Biochemist: The target is a hemerythrin domain-containing protein from Pseudomonadota: MIIDILSREHRNIERLLNVLEHELDIFDHAGSQDYEVIGSIIAYFEVYTELYHYRQEDLIFAKLRHRDPAAAAKMGDLAREHQKGSDRLHRVAHAVANVRAGGEIPRENVDAVIRDFLAHERRHIMMEDRYFFP

The starting nanobody, numbered sequentially along its chain, is: QVQLQESGGGVVGPGGSLRLACAFSGRDFSDFFPAWFRQTPGEERDFVAAILEVVDFPSYGDFVEGRFTITRDNAKNTVNLQMNFLKPEDTADYYCAAFDPRLSSPRPGYWGQGTQVTVSS

In silico complex, binder last:
Amino acid sequence: MIIDILSREHRNIERLLNVLEHELDIFDHAGSQDYEVIGSIIAYFEVYTELYHYRQEDLIFAKLRHRDPAAAAKMGDLAREHQKGSDRLHRVAHAVANVRAGGEIPRENVDAVIRDFLAHERRHIMMEDRYFFP
Amino acid sequence: QVQLQESGGGVVGPGGSLRLACAFSGRDFSDFFPAWFRQTPGEERDFVAAILEVVDFPSYGDFVEGRFTITRDNAKNTVNLQMNFLKPEDTADYYCAAFDPRLSSPRPGYWGQGTQVTVSS
């Protein structure tokens, strides 16, 4: 079923978020983060979430909204939440690209932006899990 | 300049297997992450698979249902798509694509010319 596929994809996204967090944590031990690896993970999120995952959820939500307006009203902000997630991801991608190009953005600011993304994406998945998989 | 060339397409019966390969040339292959897409006439390209090899993280479109496996061979500068248990619905043009993470773009920067896969009884 499409719902089972979405649940499996959420577990996969959670694993990738954990990998990204692990790469951030290595910074404290090695004295530098591997921004090539971090950048590759962020680019992969852009492909996976924007081109595939959010698109599927928006289509399912459109069908839910038609068939069950009351349930859809509780999720009325899904497209807006996806846009917020995309905007946040693009800001992360820009910050990481700047550091990789030799820019002078402080590492603490890049770390904070990425950890903010992690927290928001985890909350977004939790919200969808509650509504799609009761 | 990056060049992508697919191979391995063909005609197969339902339940059959094919192995697609995409050869990269012109630039350092290790700087990109590869993907496969497919397209039927009159439709947009659908995501099939991608792999972020640095952390061994493959992803697949939902229609794959565990039947395909993407792998990357850095020694040969290729990315492969092993397709098993093929169905008529898998009939499409298959395209290799490459994402350049340095460009901060959610869209592939490079595409191959495609290879036809036909599944017919």

Structural biologist: All the structures and binding effects here come from computation rather than measurement.

Biochemist: What does V54->L, in the binder's CDR2, do to predicted affinity?

Structural biologist: The starting design has no reliable placement on the target, so V54 has no assignable contacts. The substitution lowers predicted affinity. Leucine is longer, but the variant's placement is also uncertain, leaving the cause open.

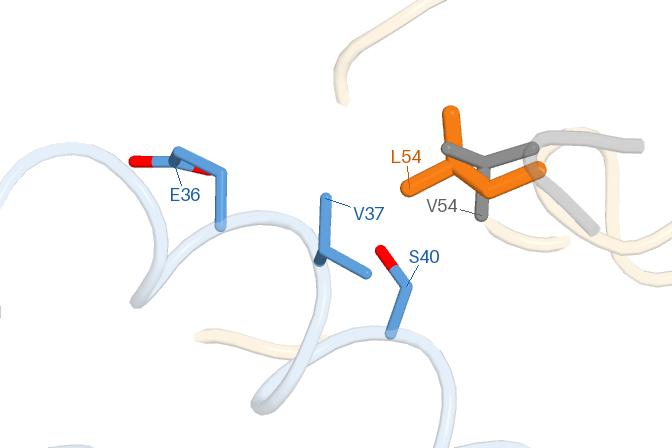
V54->L beside target E36, V37 and S40, with the old side chain gray, the new one orange and target residues blue. Each close-up shows one of several predicted models, with close polar atoms joined by dashes; a bond that most other predictions lack is treated as absent in the text.

Biochemist: Would you keep or drop F33->S + S59->I, in CDR1 and CDR2?

Structural biologist: Drop it; predicted binding suffers. One site loses an aromatic ring and the other trades a hydroxyl for hydrocarbon, but neither has dependable contacts before or after.

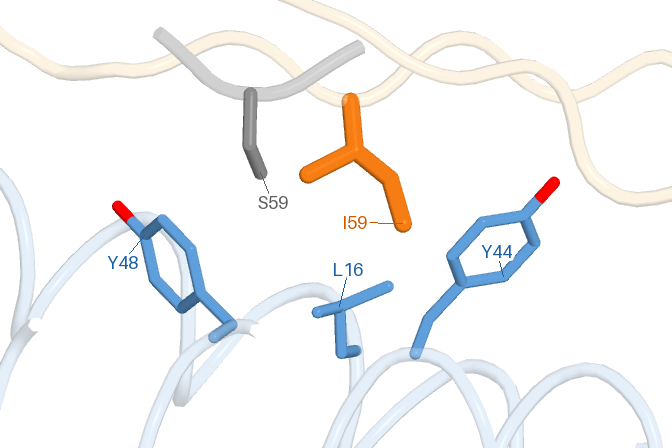
S59->I with target L16, Y44 and Y48.

Biochemist: Is the nanobody predicted to bind better with S59->R + S104->I, in CDR2 and CDR3?

Structural biologist: No, worse. Both serines become bulkier, one positively charged and one hydrophobic, and no trustworthy binding mode emerges to explain the loss.

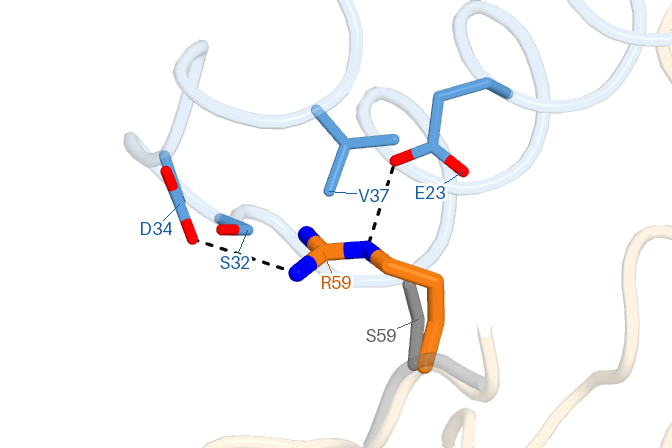
S59->R with target E23, S32, D34 and V37, the old binder superimposed on the new pose.

Biochemist: Is F33->H + S104->D, in CDR1 and CDR3, expected to increase affinity?

Structural biologist: No; a decrease is expected. Both sites become more polar, but the complex is too uncertain to say whether that is why.

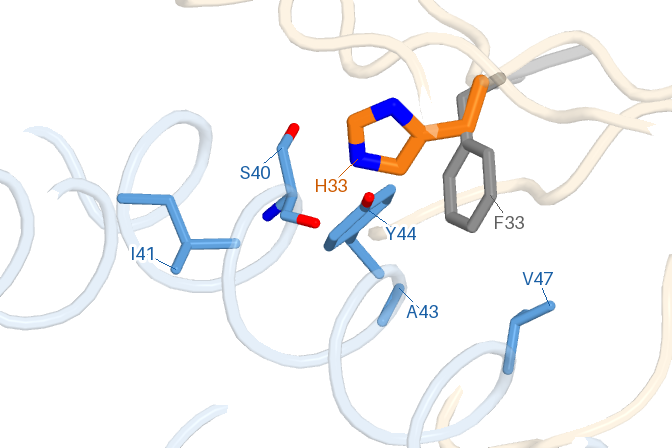
F33->H with target S40, I41, A43, Y44 and V47.

Biochemist: What does F57->M, in CDR2, do to computed affinity?

Structural biologist: Lowers it. A flexible thioether chain replaces a flat ring, with no reliable contacts to interpret for either.

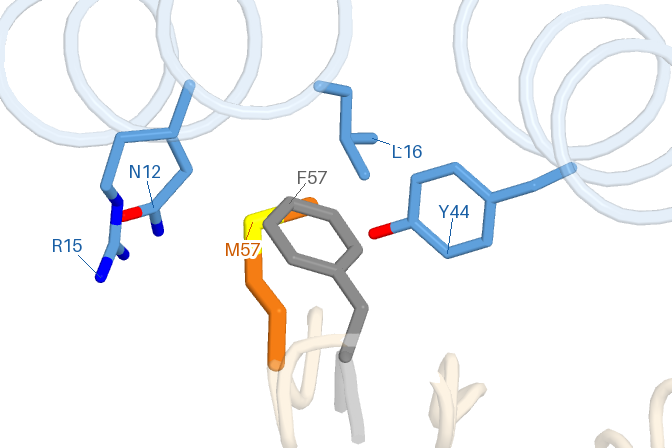
F57->M with target N12, R15, L16 and Y44.

Biochemist: Would you keep or drop F99->A, in CDR3?

Structural biologist: Drop it; modelled binding weakens. Losing so much hydrophobic surface could matter, though the docking remains unresolved.

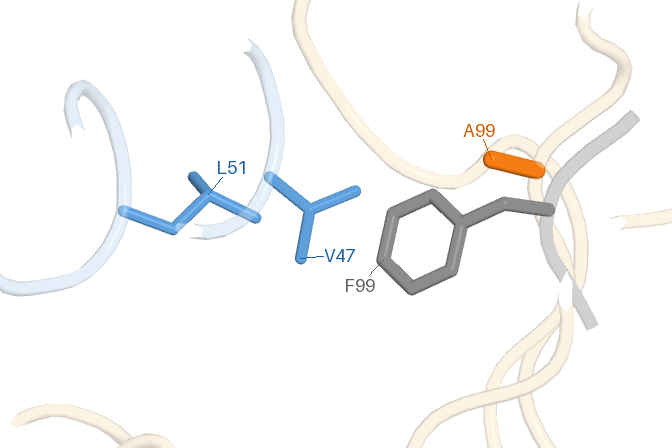
F99->A with target V47 and L51.

Biochemist: Is predicted binding better with F57->W + S104->M, in CDR2 and CDR3?

Structural biologist: No, worse. Both side chains grow, but no settled interface shows what that costs. The starting sequence remains the working design.

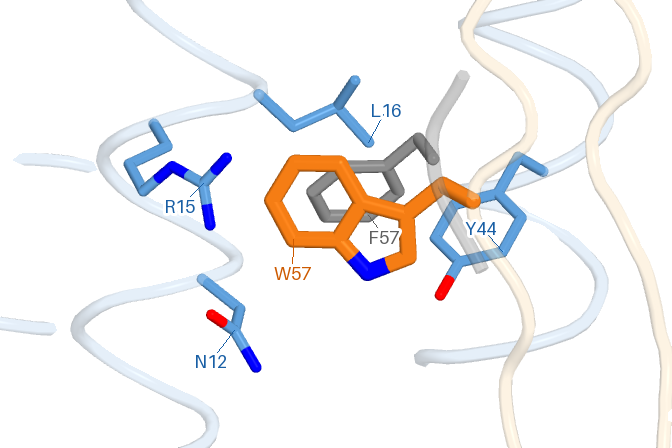
F57->W with target N12, R15, L16 and Y44.

Biochemist: Is P101->K, in CDR3, expected to increase affinity?

Structural biologist: Binder P101 has no assignable partners. Yes, an increase is expected, and this becomes the working design. The nanobody now takes a credible position, with its K101 against target S40 and a backbone hydrogen bond to target R100. Proline restricts the backbone and lacks an amide hydrogen, so its removal may matter more than lysine's charge.

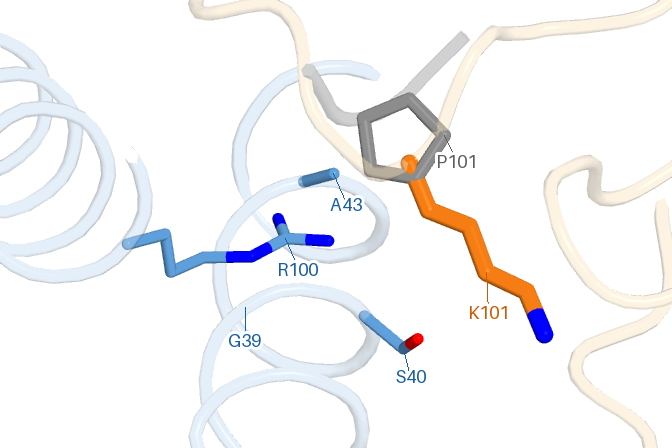
P101->K with target G39, S40, A43 and R100.

Biochemist: In that design, CDR2's L52 rests against target S40, I41 and Y44, and CDR3's F99 against target V47 and L51. Would you keep or drop L52->S + F99->L?

Structural biologist: Drop it; predicted binding suffers greatly, and the placement becomes unreliable again. Both substitutions shrink side chains covering a largely hydrophobic helical face. Lost packing is the likely cause, though I cannot divide the blame.

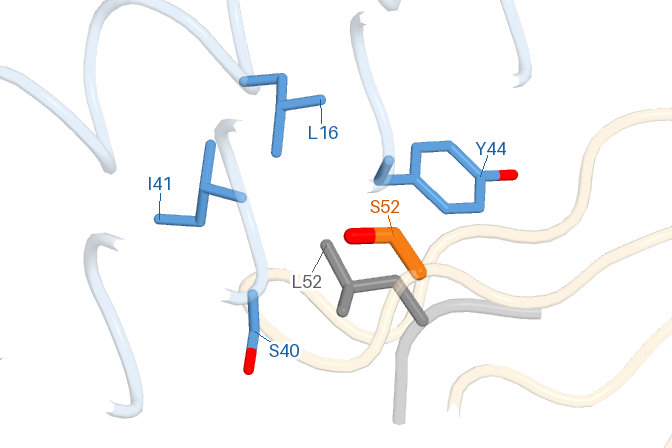
L52->S with target L16, S40, I41 and Y44, the variant superimposed on the earlier design's pose.

Biochemist: Binder F57 contacts target R15, L16 and Y44, with a backbone hydrogen bond to Y44, while CDR3's P106 meets target E46 and E50. Is modelled binding better with F57->H + P106->S?

Structural biologist: No, worse, and the variant has no dependable orientation. Histidine may be too polar beside target L16, or serine may loosen the loop; this round cannot distinguish them.

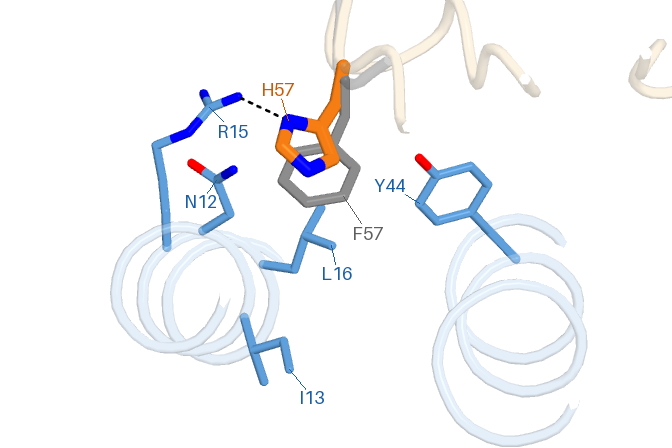
F57->H with target N12, I13, R15, L16 and Y44.

Biochemist: Starting from those same F57 contacts, is F57->P expected to increase affinity?

Structural biologist: No; a large decrease is expected, with no convincing placement left. Proline removes the aromatic ring and constrains the backbone, so it plausibly disrupts both the packing and the hydrogen bond to target Y44.

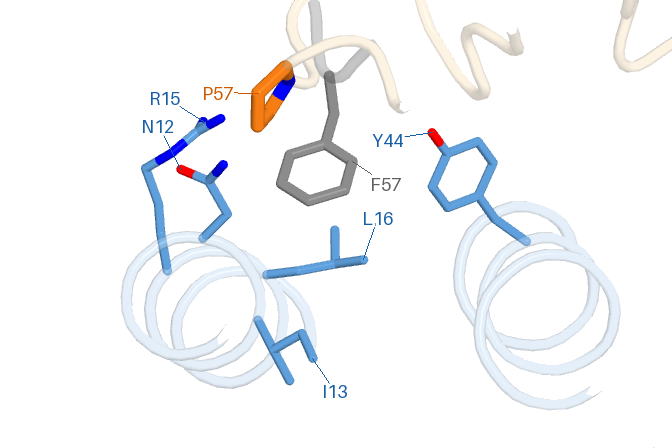
F57->P with target N12, I13, R15, L16 and Y44, the variant superimposed on the earlier design's pose.

Biochemist: In CDR3, K101 has its contacts with target S40 and R100, while S105 only grazes target E46. What does K101->T + S105->A do to predicted affinity?

Structural biologist: Raises it substantially, and both enter the working design. Binder T101 keeps the S40 contact and the backbone bond to R100, while binder A105 meets target H90. Elsewhere, binder F47 gains target Y48, binder R107 lies against target A43 and forms a salt bridge with target E46, and binder P106 leaves target E50. The smaller side chains may let CDR3 seat better, and removing a positive charge near R100 could help, but neither substitution is tried alone.

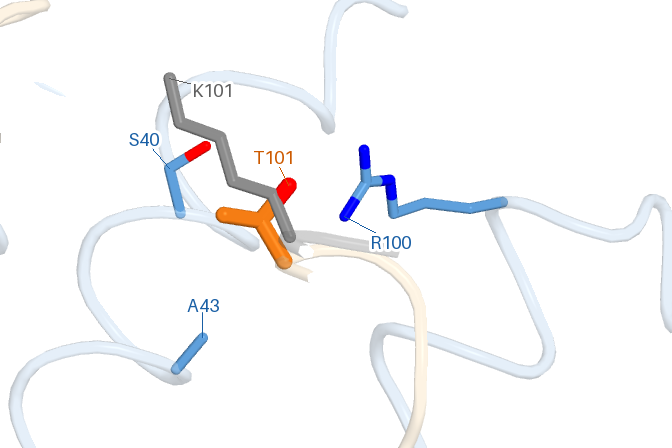
K101->T with target S40, A43 and R100.

Biochemist: Binder T101 engages target S40 and R100, and its neighbour R102 also lies against R100. Is predicted binding better with T101->I + R102->D?

Structural biologist: No, about the same, so the working design stays. Binder I101 touches S40 but loses the backbone bond, and D102 hardly reaches R100, so the opposite charges yield no salt bridge. Binder V54 gains target V37, binder L103 gains target G39, and binder F57 picks up its backbone bond to target Y44, while binder A105 loses target H90. The gains and losses may cancel.

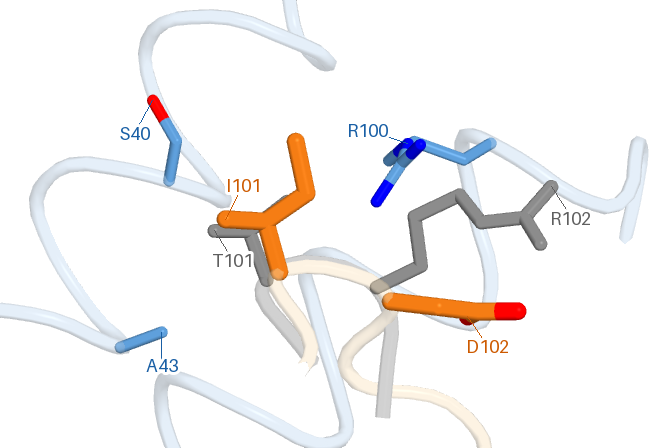
T101->I + R102->D with target S40, A43 and R100.

Biochemist: Binder R102 still leans on target R100, and L103 beside it has no consistent partner. Is R102->Q + L103->E expected to increase affinity?

Structural biologist: Yes, an increase is expected, and both are carried forward. Binder Q102 hydrogen-bonds to target E36 and R100, E103 makes no lasting contact, and binder F57 gains its backbone bond to target Y44. Glutamine's neutral amide both donates and accepts hydrogen bonds, which probably suits that acid and base pair. E103 could still contribute indirectly.

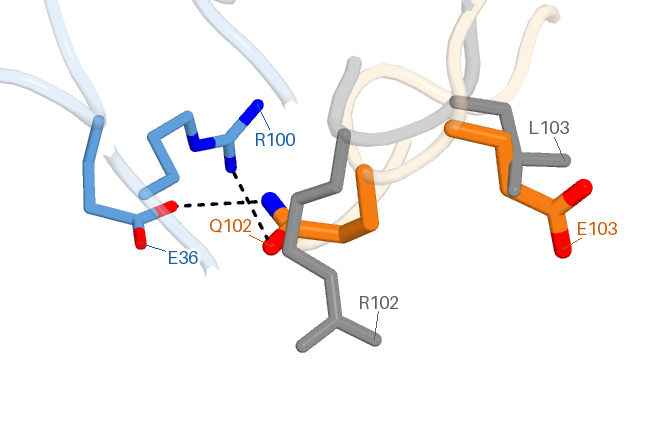
R102->Q + L103->E with target E36 and R100.

Biochemist: Besides that backbone bond, binder F57 now touches target N12, R15, L16, V19 and Y44, while binder P106 has no persistent contact. What does F57->W + P106->L do to computed affinity?

Structural biologist: Lowers it sharply. Binder L106 reaches target H90, but W57 loses V19 and the backbone bond. Binder A50 also loses its packing and backbone bond with target Y44, and binder V55 loses target I41. The larger ring may push CDR2 out of position.

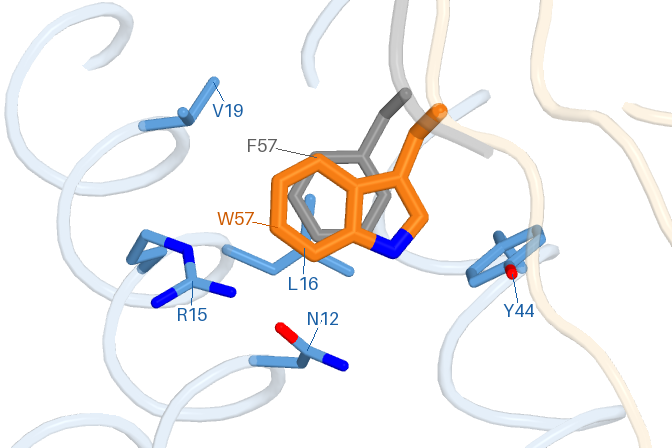
F57->W with target N12, R15, L16, V19 and Y44.

Biochemist: Binder V54 touches target V37, and F57 has the same partners as before. Would you keep or drop V54->I + F57->W?

Structural biologist: Drop it; predicted binding suffers. Binder I54 retains V37 and binder S104 gains target H94, but W57, A50 and V55 show the same losses as in the previous round. That repetition suggests tryptophan fits poorly, although it is never tried alone.

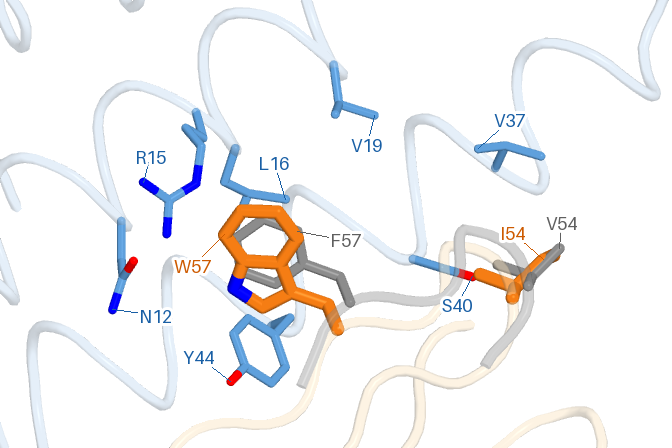
V54->I + F57->W with target N12, R15, L16, V19, V37, S40 and Y44.

Biochemist: Which design is best overall?

Structural biologist: The one carrying P101->T + R102->Q + L103->E + S105->A, all in CDR3. It is predicted to bind far better than the start, with moderate confidence in the interface: QVQLQESGGGVVGPGGSLRLACAFSGRDFSDFFPAWFRQTPGEERDFVAAILEVVDFPSYGDFVEGRFTITRDNAKNTVNLQMNFLKPEDTADYYCAAFDTQESAPRPGYWGQGTQVTVSS

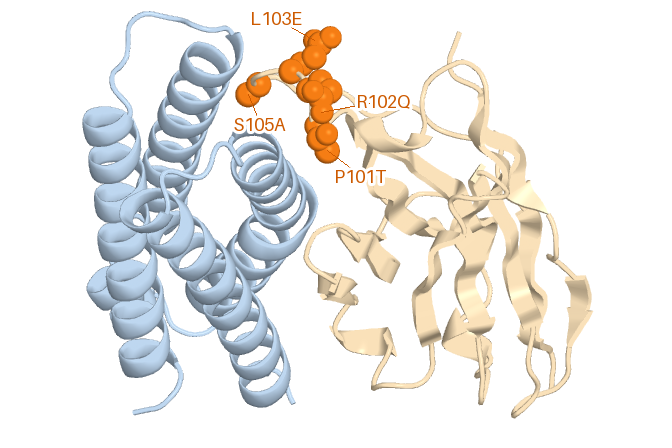
The final complex, with the target pale blue, the binder pale orange and side chains that differ from the start as orange spheres.

Biochemist: What does this target want from a binder?

Structural biologist: The predictions favor hydrophobic cover for its helices, centred on target Y44. Binder F33, L52 and F57 surround that tyrosine, and binder A50 and S59 hydrogen-bond to it. Binder F99 covers target V47 and L51, while framework F37 and F47 extend the patch across target Y48, L51 and Y52.

Around that core, they favor a compact threonine at binder 101 together with alanine at 105, and a neutral amide at 102, paired with E103, to bridge target E36 and R100. Salt bridges join binder R107 to target E46 and binder E44 to target R55.

They disfavor proline at binder 101, shrinking the hydrophobic core residues, and replacing F57: every variant with methionine, histidine, proline or tryptophan there is predicted to bind less well.